The nanobody covers a surface of Bacteroidota DNA topoisomerase IV built mostly from β-strands, where tyrosines and aliphatic side chains lie among polar and charged residues. Every structure and outcome here is a computed prediction, not a laboratory measurement.

Target sequence, possibly a single domain: MRFFYLLLLLTLLSCYSTTRNCKDFKTGEFYSEVIIGDVLYKSTFSRSKNLQVEIYNKKTDSSQLRWINDCEVVFKTINPKNMAEQKDIHLKILTTTDSSYTYEYSYVGEIKKQKGIAYRVK

Starting nanobody: QLQLVESGGGLVQAGGSLRLSCTASGSAVLMGWFRQGPGKEREFVAYIKLDDGSIYYADSVKGRFTISRDNAKNTLYLQMNSLKSEDTAVYYCAAVERWAPLLFVVWGKGTRVTVSS

Modelled complex:
């Protein structure tokens, strides 16, 4: 009886483990949403092996990608438009589903992190 | 990272006016004001989208508050007129810094506004 409950508890812990399939999000078409108070920002971007392209307000912005591992990537702006864009971004995928991922990001070398969620566009 | 510094808070009598300022150290795509009253959650007050100039106000402040920006000084203003005791709060400047495709939400430390009867 006691041994059976311990075995069952171990299997339940395995069933609740978060699966992270970061490789599935290294390429594709995505959109992301950020809510600031009551304001929703939405952007659409495409990602390929070492390039990400976003269109926002009729402007195209491109970043070079360097994947550190399957779940962490550094972004470098290809044509920086200001001092902030001269800094690189470290992004870490935190969780995944079949069609979405959560992530955190910061300027490289900074401690403060922000979080977001992105969704695959089919 | 973008830095925000608020000023202009203080003690004012009901019916009076106050102007808040928020100076940004860099570029933003949105700037706005939020407030947190005693025992309340932080609430939206006003924002301006810097890409198209759209301005939005919370219903509670429409007609009394005016948001504006001085691009040369990189400064956001909130002109608060006809102040009421319910406007008593810590007022926070907020900005969205765009690092394409990413957005950085930045908050100031806040400036206190007290409206006395």

Numbering is sequential along each chain, not an antibody scheme. Each variant is made from and compared with the template, the best design so far.

## Variant 1: E97D, L102I

If the binder is given E97D and L102I, it is predicted to bind far worse. In the template, E97 hydrogen-bonds to target Y107, and L102 rests against target I89, Y103 and Y105. The variant has no reliable pose, so the shorter acid, the shifted branch or both could be responsible.

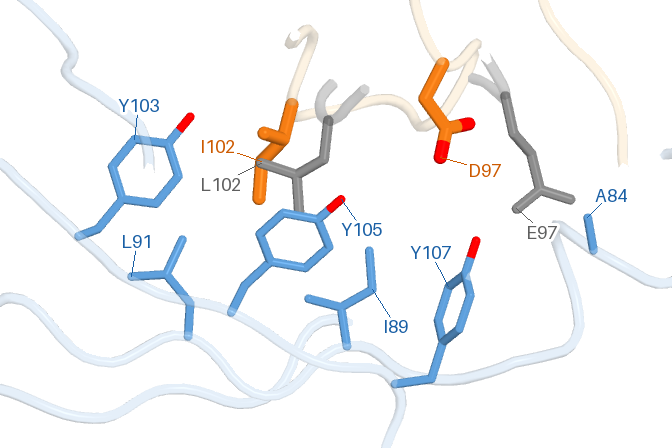
E97D and L102I near target I89, Y103, Y105 and Y107, with old side chains gray, new ones orange and target residues blue. Dashes in these pictures mark polar contacts in a single prediction; the discussion ignores those that don't recur across predictions.

## Variant 2: L30Y, R98Q

Here L30Y and R98Q lower predicted binding. L30 contacts target Y41, while R98 forms salt bridges with target E54 and D61. Neutral glutamine cannot replace that charge pairing, a plausible cost, though the pose is uncertain and neither substitution is tested alone.

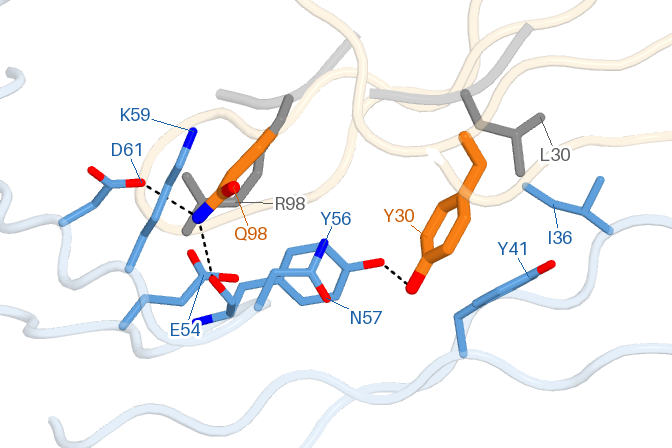
L30Y and R98Q with target Y41, E54, Y56 and D61.

## Variant 3: A100R, F104W

With A100R and F104W in place, modelled binding is weaker than the template's. A100 sits against target D61, and F104 against target I89, Y105, S106, Y107 and Q114. Both replacements add bulk, but without a dependable pose, crowding is only a guess.

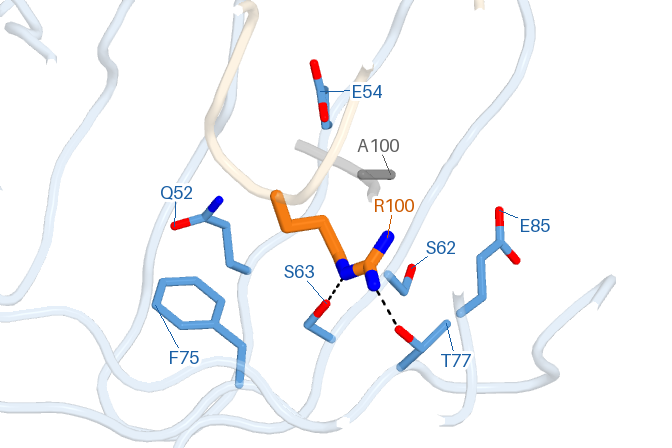
A100R among target Q52, E54, F75 and E85.

## Variant 4: K49R

Per the model, K49R probably leaves recognition of the target intact. Lysine only grazes target Y41, and arginine only grazes target Y41 and Y56, consistent with a peripheral swap that preserves charge. The template keeps K49.

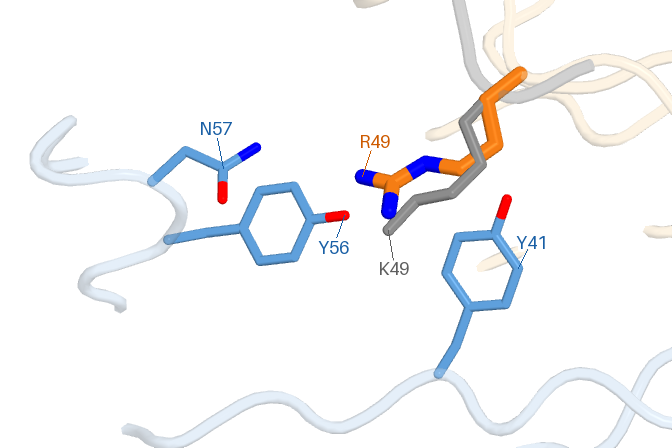
K49R beside target Y41, Y56 and N57.

## Variant 5: W99Y, L102E

Should the binder carry W99Y and L102E, its affinity is expected to fall. W99 covers a broad target patch including F75, T77, E85 and I89. Tyrosine offers less surface, and glutamate brings charge to L102's largely hydrophobic site. Either could hurt, and the variant cannot be placed reliably.

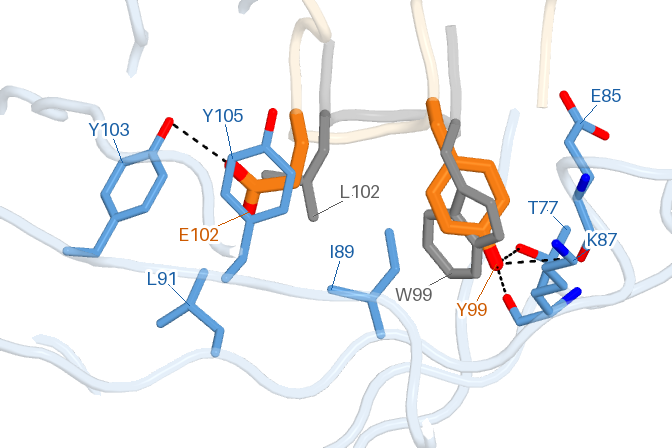
W99Y and L102E with target T77, E85, I89 and Y103.

## Variant 6: F104Y

Given F104Y, the binder is predicted to bind worse. The added hydroxyl may fit poorly where phenylalanine meets target I89, Y105 and Y107, although no trustworthy pose is available to show how.

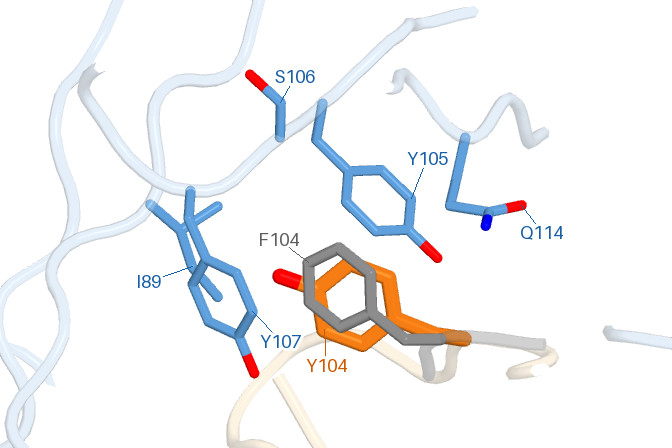
F104Y near target I89, Y105, Y107 and Q114.

## Variant 7: W99R, L103W

Here W99R and L103W raise predicted binding. R99 gives up some of tryptophan's packing but adds hydrogen bonds to target T77, Y107 and the A84 backbone. W103 keeps leucine's contacts with target V34 and Y41 and its backbone hydrogen bond to target Y105, while the larger ring also reaches target Y56. This variant alone cannot apportion the credit, and both substitutions enter the template.

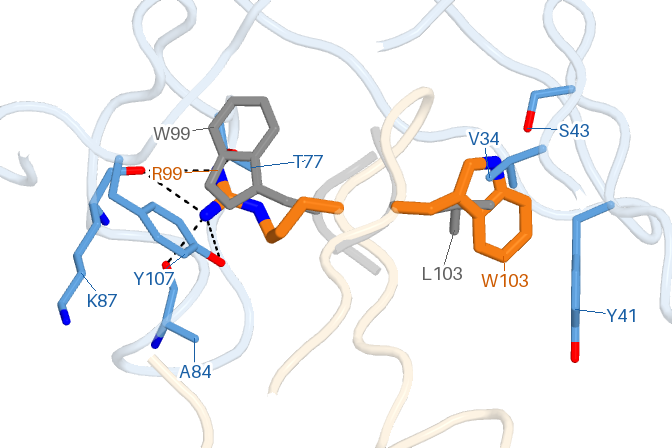
W99R and L103W with target V34, Y41, T77 and Y107.

## Variant 8: R99W

With the reversion R99W in place, computed binding is stronger than the template's. The pose shifts: W99 lies against target Y56 instead of returning to target T77 and E85. Binder F44 gains contact with target G37, and binder Y47 meets target I36 and hydrogen-bonds to target Y41, while binder Q1, V29 and L30 lose contacts.

This new template differs from the start only by L103W, isolating that substitution as beneficial.

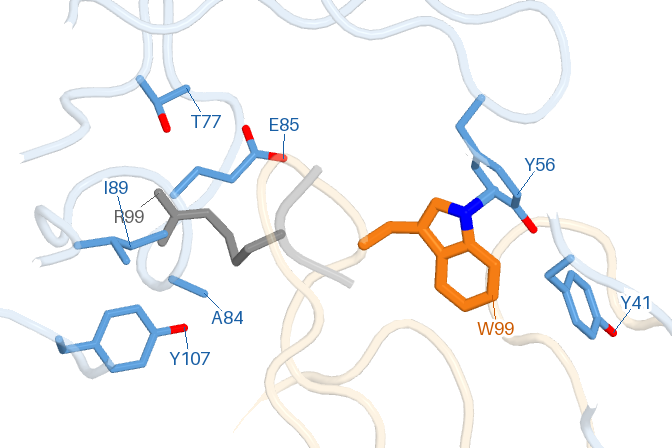
R99W with target Y41, Y56, T77 and E85.

## Variant 9: F104L

Per the model, F104L probably impairs recognition severely. F104 nestles against target I89, Y105, S106 and Y107, whereas the leucine variant finds no convincing pose. Hydrophobicity alone seems insufficient, and the target tyrosines may favor a flat ring.

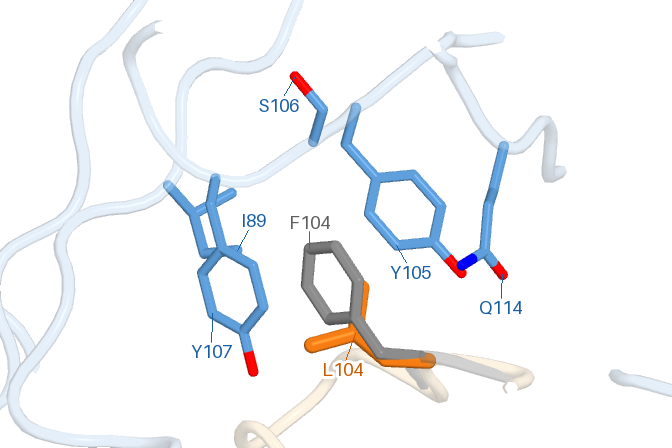
F104L beside target I89, Y105, S106 and Y107.

## Variant 10: P101I, V105Y

Should the binder carry P101I and V105Y, its predicted affinity will fall. P101 contacts target F75 and I89. I101 instead meets target F45 and E54, with backbone hydrogen bonds to target E54 and Y103. Binder position 105 keeps its backbone bond to target Q114, but binder E97 and R98 lose hydrogen bonds. Proline may hold the loop in a useful shape, though the paired change leaves this unproven.

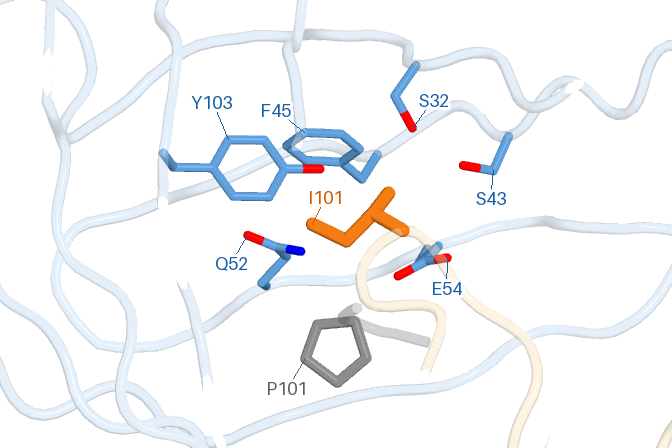
P101I near target F45, E54 and Y103, with the old binder laid onto the new pose.

## Variant 11: K49D, V105E

If the binder is given K49D and V105E, it is expected to bind better. K49 leans on target Y41, whereas D49 merely brushes target Y41 and N57. E105 retains valine's backbone hydrogen bond to target Q114. These contacts do not explain the gain. Both substitutions join the template.

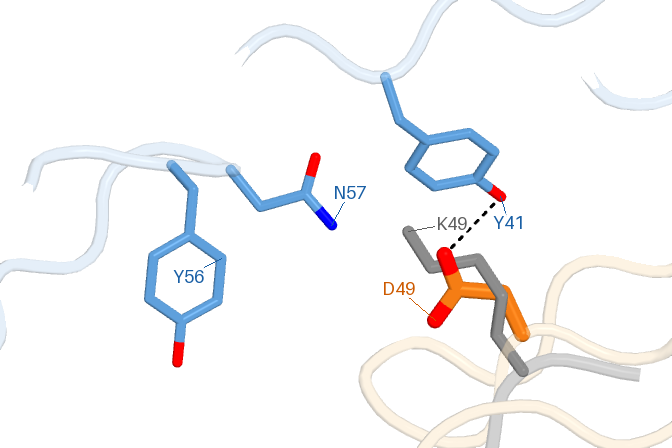
K49D beside target Y41, Y56 and N57.

## Variant 12: R98L

Here R98L sharply lowers predicted binding. In the template, R98 hydrogen-bonds to target T77 and the backbones of target A84 and K87, and lies along target E85 and Y107. A leucine side chain cannot make those bonds, which may be why no reliable pose emerges.

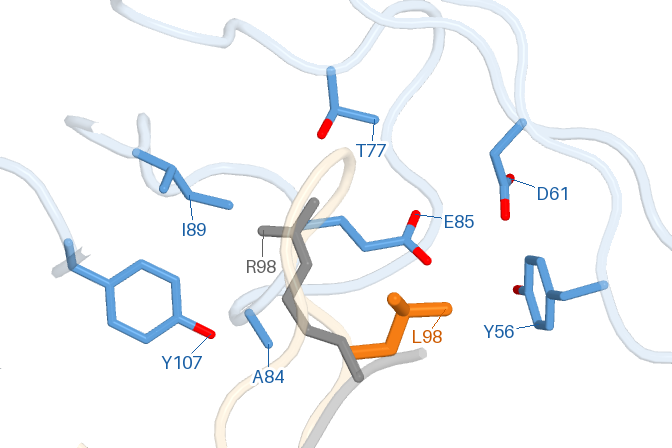
R98L near target T77, A84, E85 and Y107, with the variant laid onto the earlier design's pose.

## Variant 13: A100L

With A100L in place, modelled binding is weaker than the template's. Leucine keeps alanine's contacts with target E54, Y56 and D61 and adds target K59 and T60, but binder R98 loses its bond to the target K87 backbone. Hydrophobic bulk appears poorly suited to this polar patch.

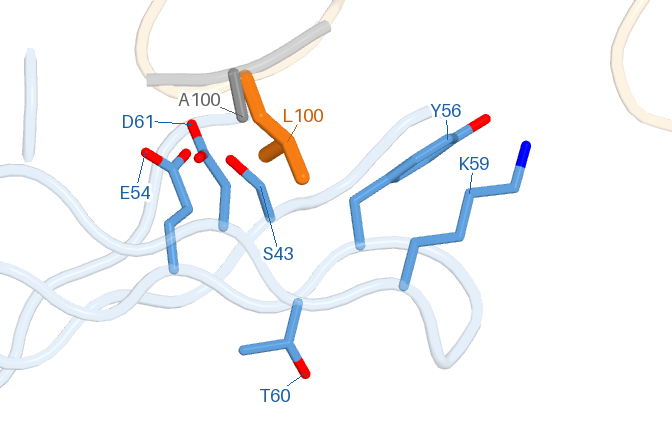
A100L among target E54, Y56, K59 and D61.

## Variant 14: F104W

Per the model, F104W probably impairs recognition. Tryptophan stays against target Y105, S106 and Y107 but trades target I89 for Q114. Binder R98 and L102 take up contact with target I89, apparently without compensating. The larger ring may not seat as well as phenylalanine.

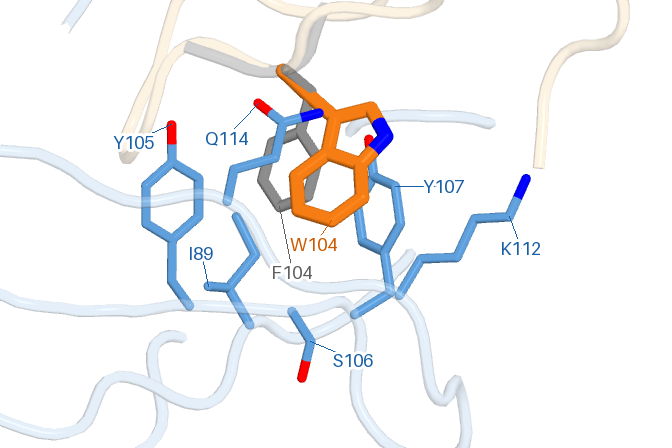
F104W with target I89, Y105, Y107 and Q114.

## Variant 15: F104R

Should the binder carry F104R, its affinity is expected to fall steeply. Arginine forms a salt bridge with target E110 and touches target Y107 and Q114, but leaves target I89, Y105 and S106. Binder E97 also loses its salt bridge with target K87. The new charge pair seems a poor exchange for aromatic packing.

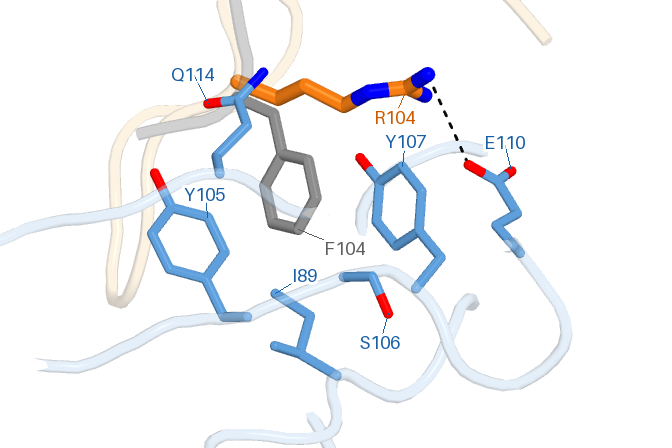
F104R with target I89, Y107, E110 and Q114.

## Variant 16: W99R

Given W99R, the binder is predicted to bind better. Both side chains lie against target Y41 and Y56, so the visible difference is next door: binder R98 gains a salt bridge with target D61 and releases the target K87 backbone. That exchange may account for the gain. Variant 8 favors the opposite choice, suggesting that position 99 depends on the pose and surrounding sequence. R99 enters the template.

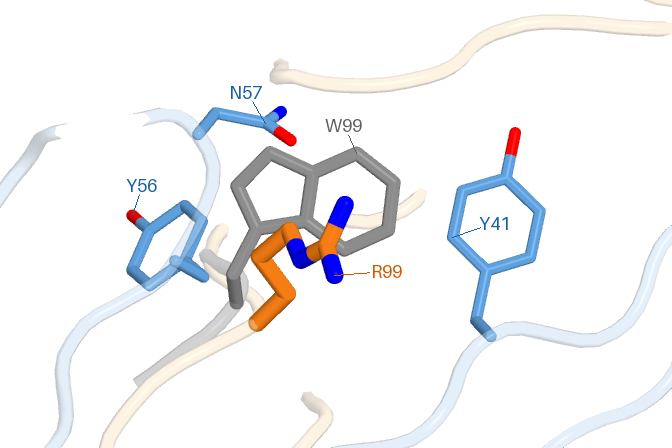
W99R beside target Y41, Y56 and N57.

## Variant 17: L102K

Here L102K greatly lowers computed binding. L102 fits against target L91, Y103 and Y105. Lysine keeps the tyrosines and hydrogen-bonds to target Y103, but exchanges target L91 for I89. The pose shifts, and despite new contacts elsewhere, binder F44 leaves target I36 and G37. Charge is probably unwelcome in leucine's hydrophobic site.

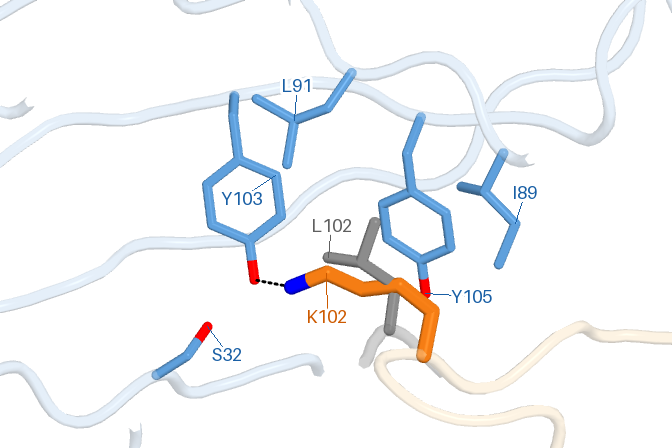
L102K among target I89, L91, Y103 and Y105.

## Variant 18: L102W

With L102W in place, predicted binding is far weaker than the template's. Tryptophan reaches target F75 and I89 and hydrogen-bonds to target E54, but loses target Y103. The binder shifts, breaking R98's salt bridge with target D61 and bringing R99 near the like charge of target K59. The ring is probably too large to fit without displacing its neighbors.

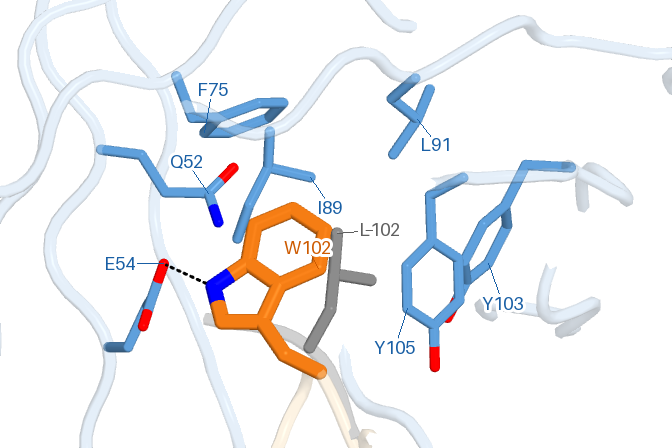
L102W among target E54, F75, I89, L91 and Y105.

## What the predictions favor

The best design is variant 16, which carries K49D, W99R, L103W and V105E. Its interface is confidently modelled, and it is predicted to bind far better than the start.

Final sequence: QLQLVESGGGLVQAGGSLRLSCTASGSAVLMGWFRQGPGKEREFVAYIDLDDGSIYYADSVKGRFTISRDNAKNTLYLQMNSLKSEDTAVYYCAAVERRAPLWFEVWGKGTRVTVSS

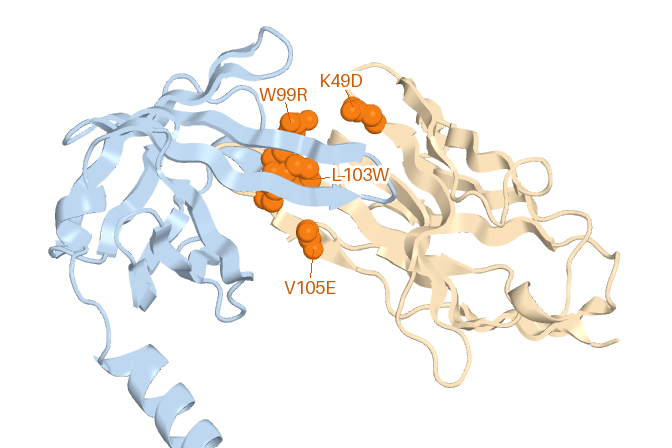
The whole final complex, with the target pale blue, the binder pale orange and side chains that differ from the start as orange spheres.

Binder residues 97 to 105 carry most of the interface. At its hydrophobic center, the predictions favor leucine at 102 against target L91, Y103 and Y105, tryptophan at 103 across target V34, I36 and Y41, and phenylalanine at 104 against target I89 and Y105 to Y107. Binder F44 and Y47 add aromatic contacts around target I36.

Around that center, they favor keeping arginine at 98 for target D61 and T77, and a small residue at 100. Binder E97, paired with target K87 and Y107, and binder P101 also look worth keeping, though each is changed only alongside another position. Acids at binder 49 and 105 are favored as a pair, while arginine's advantage at 99 depends on context.

The predictions argue against charge or extra bulk at 102, leucine at 98 or 100, and aliphatic, charged or larger aromatic replacements at 104. A new contact often fails to help when it comes at the expense of existing packing or neighboring polar bonds.